User: The target is YflN, a putative metallo-hydrolase, and the binder is a 124-residue nanobody. These are the starting sequences.
Target: MDIKTIILGGVSANCYLLKTEKGFILVDTGRANRRAKLEKELESAGCRPGNLNLIILTHGDFDHTGNCAYLRDKYNTKIVMHYDDFGMVETGDMFWNRKAGNRIIRRIVNVFFKITKFKPDFPVNEGYDLKEYGLDAKIVSLPGHSKGSIGILTADGELFCGDLFMNNSKPSISSIIDNQEEADASVQKIMRLNIRIVYPGHGQPFPISSIKI
Starting nanobody: QVQLVESGGSLVQPGGSLRLSCAASGRTDSISVMGWFRQAPGKEREFVAAIKLSDGMINYADSAKGRFTLSRDNTKNTVYLQMNSLKPDDTAVYYCAALVLEFIYGYPLAELYWGQGTQVTVSS

Predicted structure:
Amino acid sequence: MDIKTIILGGVSANCYLLKTEKGFILVDTGRANRRAKLEKELESAGCRPGNLNLIILTHGDFDHTGNCAYLRDKYNTKIVMHYDDFGMVETGDMFWNRKAGNRIIRRIVNVFFKITKFKPDFPVNEGYDLKEYGLDAKIVSLPGHSKGSIGILTADGELFCGDLFMNNSKPSISSIIDNQEEADASVQKIMRLNIRIVYPGHGQPFPISSIKI
Amino acid sequence: QVQLVESGGSLVQPGGSLRLSCAASGRTDSISVMGWFRQAPGKEREFVAAIKLSDGMINYADSAKGRFTLSRDNTKNTVYLQMNSLKPDDTAVYYCAALVLEFIYGYPLAELYWGQGTQVTVSS
């Protein structure tokens, strides 16, 4: 299994293109305004319509889901995410399942930072096995940043964690959290697992040993 | 750090027109979105129109479409709301809003600034 880290720049989330014996899996899709760069990175790796077998969304924020509907149509592929974040992408509301923030900020963000809405093809939950896609990996539930946040944990100790951790200037726990108790529990869960390297939603991949708890 | 000053609110007859203006001062280079909200007596503050300053994208509430026009003067950090074909239902205090939106670690950090409001009254 080969991992291509795609850093789209600006404030767009990272995408991870996973090459398996059965084709490609894409983790997250970035912001819509980085579509052209994302497509170039897919093409340069040999990912084309017909061999992208799955898009996995770590959670429902617009900077992770921004190209998902477009790519499903163009690449004739399927979209999965945790059920608890479906409403975020079905309604285009990043705050669909979060504590009430400022309602006016919510309105402005949703109006001006839209995604093309979509219905995911099916949900994935804790323990969902990715072996049918050629990846020796399982879904882990990592709520806190959002209710439906998930990671992908490979048998080789690679964790694609969405926004549980970040690496902007140094590896750290995300400071942007919907539910702190859930986020703390998710961090504890991860620290008990046999993880070697973290592939975060933002910043470069880093060894798990780099995080100071 | 951002201050907003509205002007142009007045009493008008149904079918009349008004032009509201909102001048921004302070750290105006940080503003991502400027626009207008309104609040009628006994109602919650509601969206009217706003513009994304980076690309000029404008969005209108359904109640404003076709009657109101949002524009701006970049040299003065000012937005305008031209209101035509005014109806009694448009009676409200109109507030200018500015959203400062910074993307830190891929997540928006947002601050919302308000003007003091300007009264628009549409009455025969």
Where does the nanobody sit, and what holds it there?

Model: Mostly on a greasy helical stretch of the target, I104, I105, I108, V111 and F112, with F113 and K114 just beyond. Loops around it add V11, R31, F62, M94, M166, N168, I176 and H202. On the binder, V33, A50, K52, M57 and N59 cover F112, while F103, Y105 and Y107 in CDR3 reach the loops. E44 forms a salt bridge with target R103. Numbering runs sequentially along each chain, not by an antibody scheme. The structures and the verdicts on binding alike are computed; nothing here is measured.

User: Start with I104R plus Y105A in CDR3. Does the pair improve predicted binding, or is it a liability?

Model: In the starting design, I104 only grazes target I176, while Y105 lies against M166 and N168 and its backbone hydrogen-bonds to H202. The prediction is neither: it's neutral, so the starting design remains the current lead. R104 still only grazes I176, and A105 keeps M166 alone. Binder Y107 gains R98 and L109 gains I176, which may offset the loss.

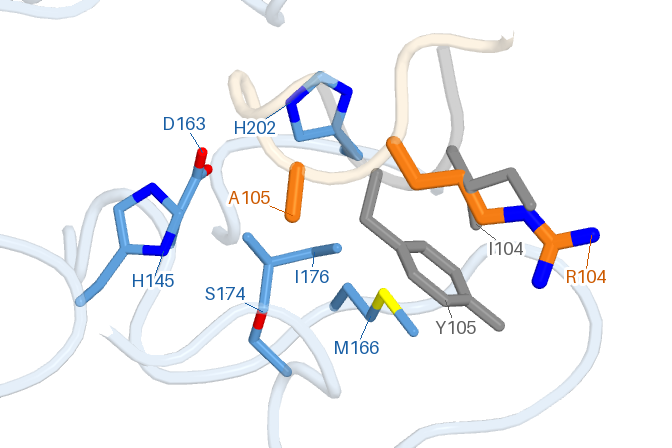
I104R and Y105A in orange over the old side chains in gray, with the old binder laid onto the new pose and target residues H145, D163, M166, S174, I176 and H202 in blue. In every panel, a dashed line is a polar contact in that particular model; the description keeps to bonds found in a majority of the models.

User: Next, V33I in CDR1 with N59E in CDR2. How should this design be ranked against the current lead in predicted binding?

Model: V33 rests on target I108 and F112, and N59 on V111 and F112. The design is predicted to rank above the lead and replaces it. I33 and E59 keep those contacts, and E59 adds a salt bridge with K114. That opposite-charge pairing is a plausible reason, though V33I came along with it.

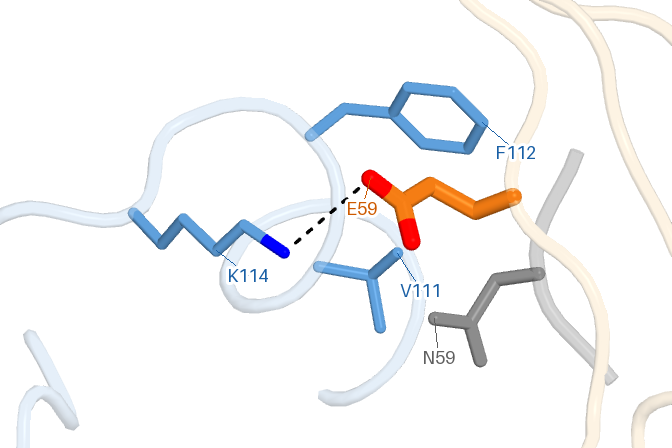
N59E beside target residues V111, F112 and K114.

User: Now A50Q in CDR2 and G106Y in CDR3. Where does this design stand relative to the current lead in predicted binding?

Model: A50 sits against target F112; G106 lightly brushes V11, F62, D63 and H202. The design is predicted to fall far behind, so the lead stays. The model gives no placement reliable enough to read new contacts from. Both edits add bulk, which may not fit, but the pair can't be separated.

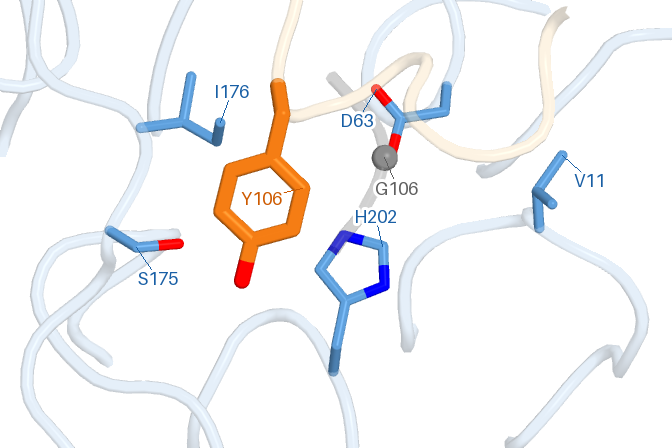
G106Y laid onto the earlier design's pose, near target residues V11, D63, S175, I176 and H202.

User: What about K52V and E59M, both in CDR2? Do they improve predicted binding, or are they a liability?

Model: K52 lies along target F112 and F113, and E59 touches V111 and F112 while pairing with K114. Together the edits are predicted to be a severe liability, and the lead is unchanged. Again the pose is too uncertain to interpret. Methionine can't form E59's salt bridge, which may be part of the cost.

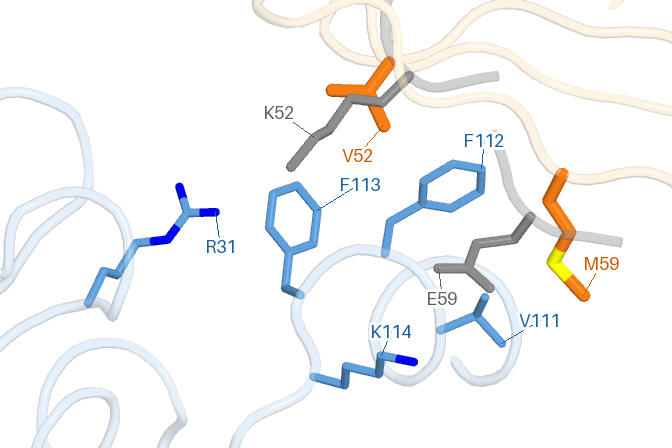
E59M and K52V near target residues R31, V111, F112, F113 and K114.

User: Then A50M in CDR2 with I104V in CDR3. How should that design rank against the current lead in predicted binding?

Model: A50 touches target F112, and I104 now rests on I176. The prediction puts the design above the lead, and it takes over. M50 covers I108 as well as F112, while V104 keeps I176. The longer nonpolar side chain at 50 probably buries more greasy surface, though I104V may contribute too.

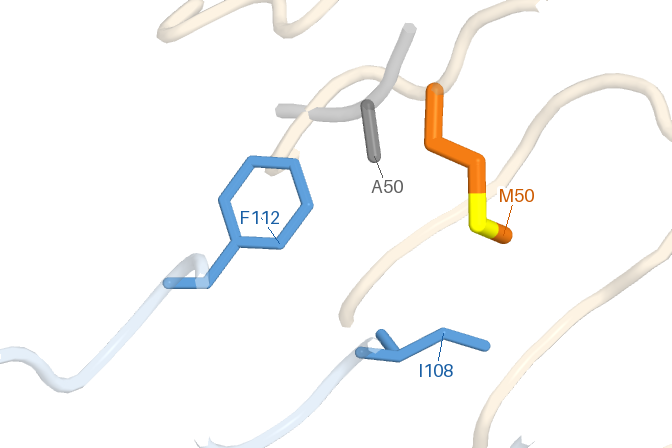
A50M beside target residues I108 and F112.

User: K52L and Y105F next. Where does this design stand relative to the current lead in predicted binding?

Model: K52 lies on target F112. Y105 touches M166, N168 and H202, with a hydrogen bond to N168 and another from its backbone to H202. The design is predicted to be behind, so the lead holds. L52 keeps F112 and F105 keeps all three neighbours, but neither hydrogen bond remains. Phenylalanine has no hydroxyl to bond with N168, a likely part of the loss.

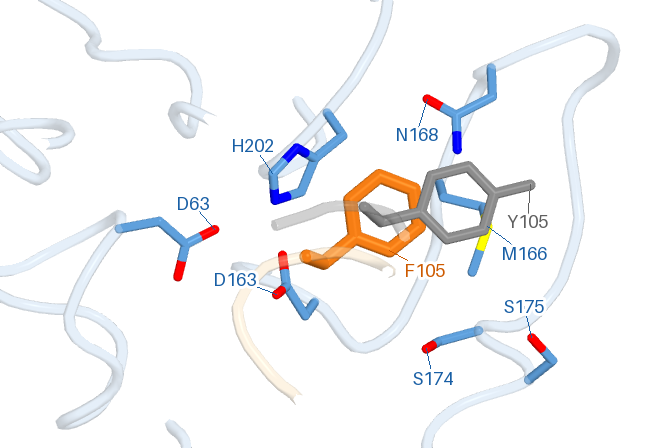
Y105F near target residues D63, D163, M166, N168, S174, S175 and H202.

User: K52L again, this time with L109R in CDR3. Does that improve predicted binding, or is it a liability?

Model: K52 covers target F112, and L109 rests on I176. The pair is predicted to be a liability, and the lead stays. Both new side chains keep their predecessors' contacts, so the contacts don't explain the drop.

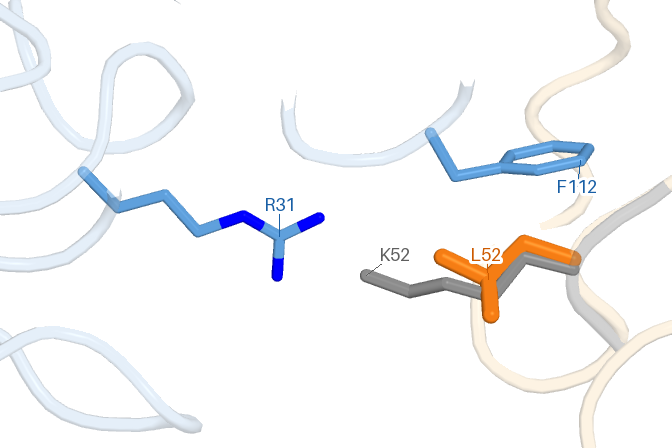
K52L with the old binder laid onto the new pose, near target residues R31 and F112.

User: Try K52Y with G106V. How should that design rank against the current lead in predicted binding?

Model: K52 lies on target F112, and G106 just brushes V11, F62, D63 and H202. The design is predicted to rank far below the lead, which remains in place. Y52 keeps F112, but the whole pose shifts: V106 and Y105 now meet I176, while E59 loses F112, L101 loses F113 and F103 loses V11. The added bulk may force that shift, though either edit could be responsible.

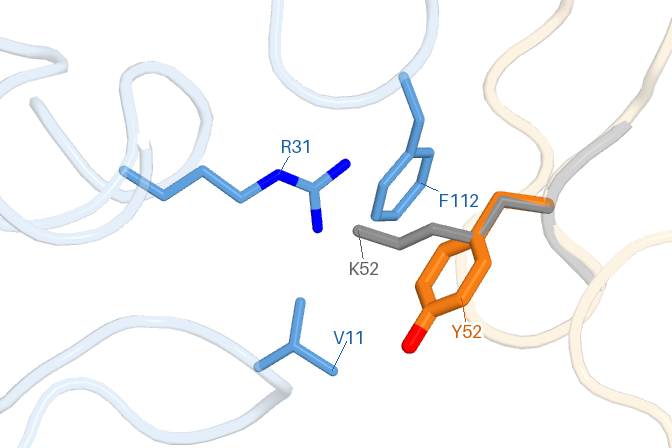
K52Y with the old binder laid onto the new pose, near target residues V11, R31 and F112.

User: Now two CDR3 edits, F103I and Y105N. Where does the design stand relative to the current lead in predicted binding?

Model: F103 sits among target V11, F62 and F113. Y105 touches M166, N168 and H202, with its hydrogen bonds to N168 and, through the backbone, H202. The design is predicted to be behind, and the lead stays. I103 keeps only F62. N105 still hydrogen-bonds to N168 but loses the backbone bond to H202. Giving up two aromatic rings probably costs contact area, and a new G106 backbone hydrogen bond to D63 doesn't make up for it.

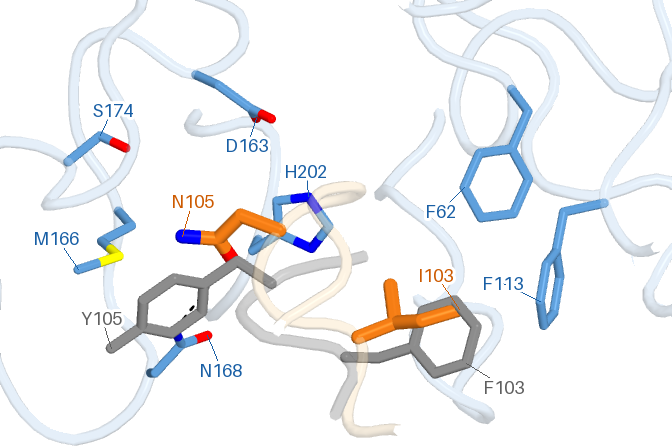
Y105N and F103I near target residues F62, F113, D163, M166, N168, S174 and H202.

User: And F103D with Y107L? Does this pair improve predicted binding, or is it a liability?

Model: F103 fills the space by target V11, F62 and F113; Y107 rests on M94 and I176. The pair is predicted to be a liability, so the lead is kept. D103 has only a faint touch on I176, and L107 has no lasting contact. A charged aspartate is a poor substitute for a ring among nonpolar neighbours, though Y107L may share the blame.

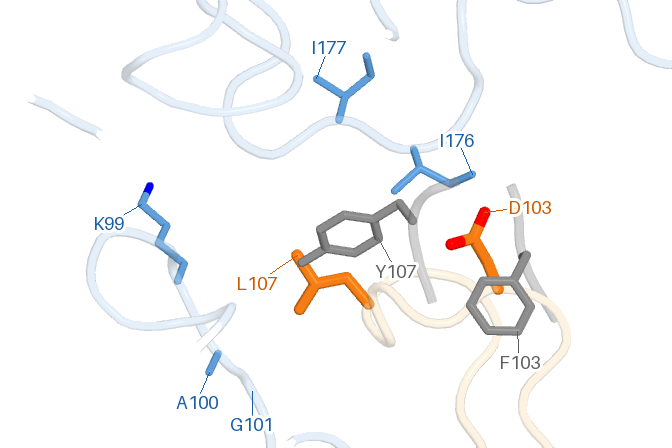
Y107L and F103D with the old binder laid onto the new pose, near target residues K99, A100, G101, I176 and I177.

User: Back to CDR2 for G56D and M57N. How should this design rank against the current lead in predicted binding?

Model: G56 has no steady contact with the target, while M57 leans on F112. The design is predicted to rank above the lead and becomes the new one. Yet D56 touches nothing lasting, N57 only skims F112, and K52 now sits near R31, a like charge. The contacts don't explain the gain.

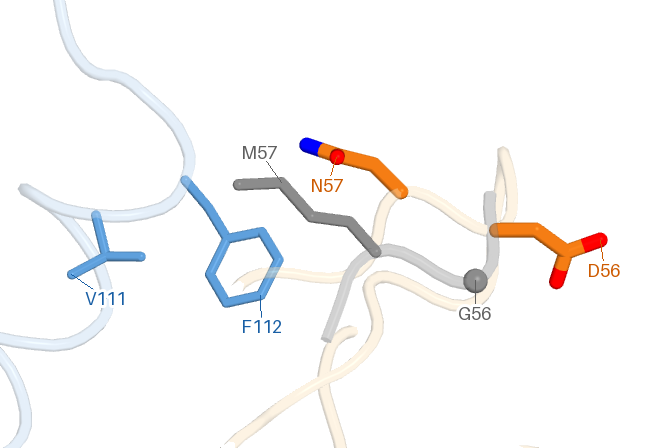
M57N and G56D near target residues V111 and F112.

User: From there, G106D and L109R. Where does the design stand relative to the current lead in predicted binding?

Model: G106 makes only slight contact with target V11, F62, D63 and H202, and L109 has no steady partner. The design is predicted to be far behind, and the lead stands. D106 meets H202 but lies near D163, another negative charge, and repulsion there may hurt. F103 loses F62, and Y105 loses H202 altogether. R109 finds no lasting contact.

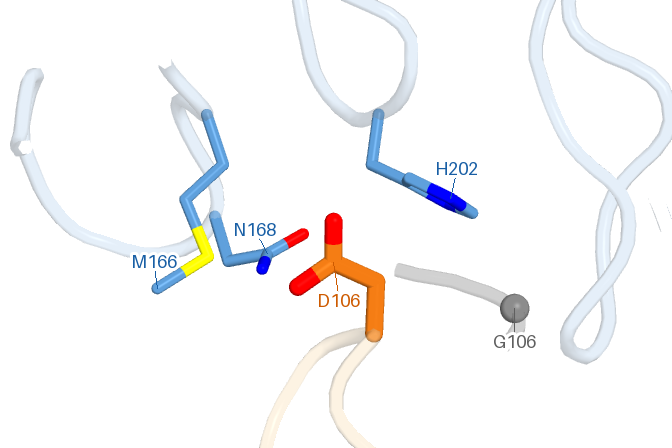
G106D with the old binder laid onto the new pose, near target residues M166, N168 and H202.

User: K52L with P108V, then. Does it improve predicted binding, or is it a liability?

Model: K52 covers target F112 close to R31, and P108 touches F62, M94 and V109. The pair is predicted to be a heavy liability, leaving the lead as it was. L52 keeps F112, but V108 merely grazes I176. Y105 loses M166 and its backbone bond to H202, and Y107 loses M94. Valine's different shape may unsettle the loop; removing the lysine's like charge brings no visible rescue.

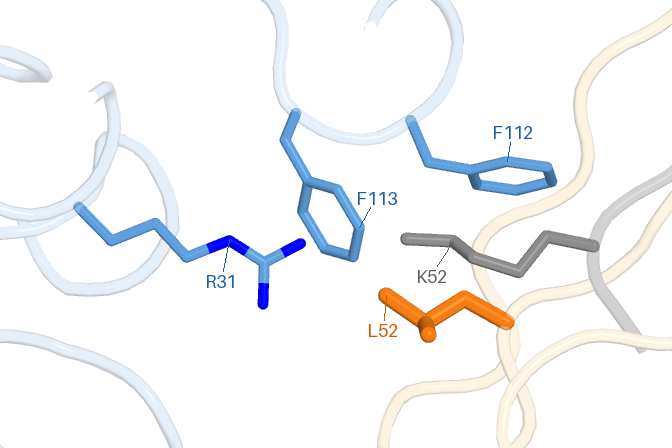
K52L near target residues R31, F112 and F113.

User: I51A in CDR2 with F103L in CDR3. How should that design rank against the current lead in predicted binding?

Model: I51 scarcely meets target F112, while F103 contacts V11, F62 and F113. The design is predicted to rank below the lead, which stays. A51 is as marginal as before, and L103 keeps only V11. Losing the aromatic ring is the likelier cost, though I51A can't be ruled out.

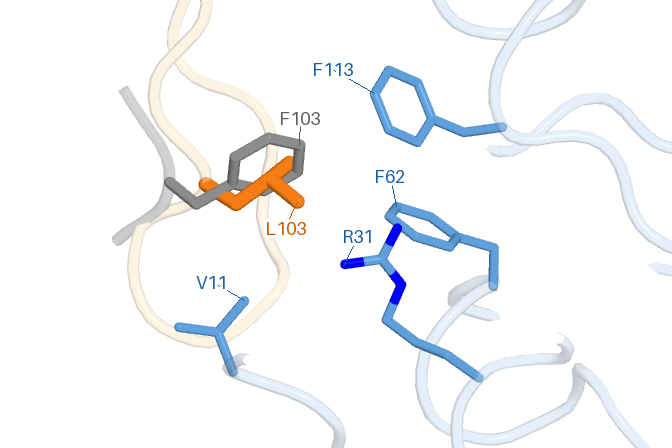
F103L near target residues V11, R31, F62 and F113.

User: F103I with Y105F. Where does this one stand relative to the current lead in predicted binding?

Model: F103 touches target V11, F62 and F113; Y105 touches M166, N168 and H202, with its backbone bonded to H202. The design is predicted to be behind, so there is no change of lead. I103 has no steady contact, and F105 meets only I176. Y107 also loses M94, and P108 loses F62. The smaller, non-aromatic residue at 103 may anchor the loop less well.

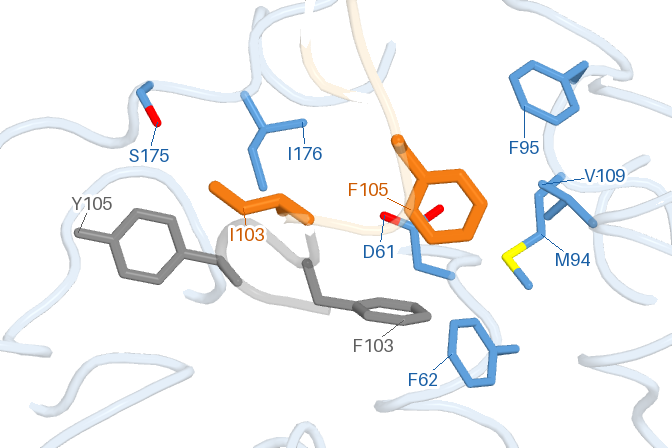
Y105F and F103I with the old binder laid onto the new pose, near target residues D61, F62, M94, F95, V109, S175 and I176.

User: K52L and L109R came up before G56D and M57N were in place. On the current lead, do they improve predicted binding, or are they a liability?

Model: K52 now lies on target F112 near R31, and L109 has no steady contact. The pair is predicted to be a large liability, and the lead is retained. L52 keeps F112, and R109 just reaches S175. Y105 gains a hydrogen bond to N168 but loses its backbone bond to H202, and P108 loses F62. These mixed changes don't clearly account for the size of the drop.

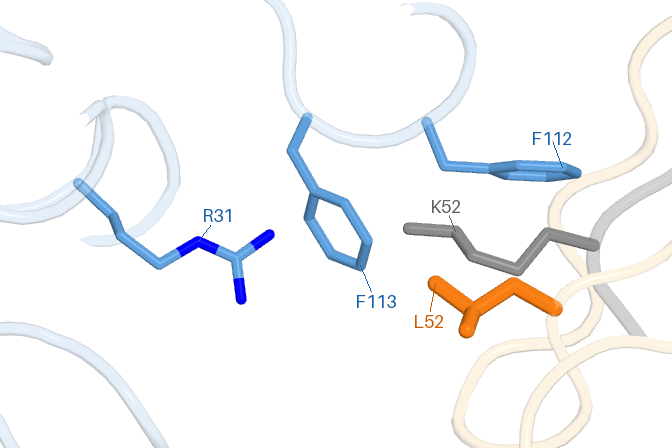
K52L near target residues R31, F112 and F113.

User: Which design is best overall, and what does this target want from a binder?

Model: The best is the lead set by G56D and M57N, which also carries V33I, N59E, A50M and I104V. It is predicted to rank far above the starting design, though its modelled interface is only moderately certain.
Final nanobody: QVQLVESGGSLVQPGGSLRLSCAASGRTDSISIMGWFRQAPGKEREFVAMIKLSDDNIEYADSAKGRFTLSRDNTKNTVYLQMNSLKPDDTAVYYCAALVLEFVYGYPLAELYWGQGTQVTVSS

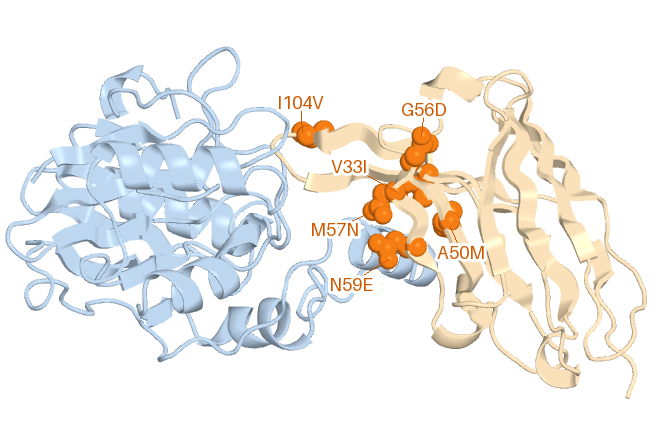
The whole final complex, with the target in pale blue, the binder in pale orange and the side chains that differ from the start as orange spheres.

User: And the lessons?

Model: The predictions favor nonpolar side chains over the target's helical ridge: I33 and M50 on I108 and F112, with L99, A110, L112 and W114 covering I104, I105 and I108. At the basic edge they favor acids, E59 toward K114 and E44 toward R103.

In CDR3, keep F103 among V11, F62 and F113: isoleucine, leucine and aspartate there all came in designs that fell behind. Keep Y105 too. Its phenylalanine and asparagine versions trailed, although alanine, paired with I104R, was level in the starting design. Y107 and P108 look worth keeping, on one trial each.

Leave G106 small, since tyrosine, valine and aspartate each came with a large predicted drop. Avoid arginine at 109, and keep K52 despite nearby R31, because valine, leucine and tyrosine never helped. All these edits were made in pairs, so each lesson is a lean, not a proof. The benefit of D56 and N57 remains unexplained.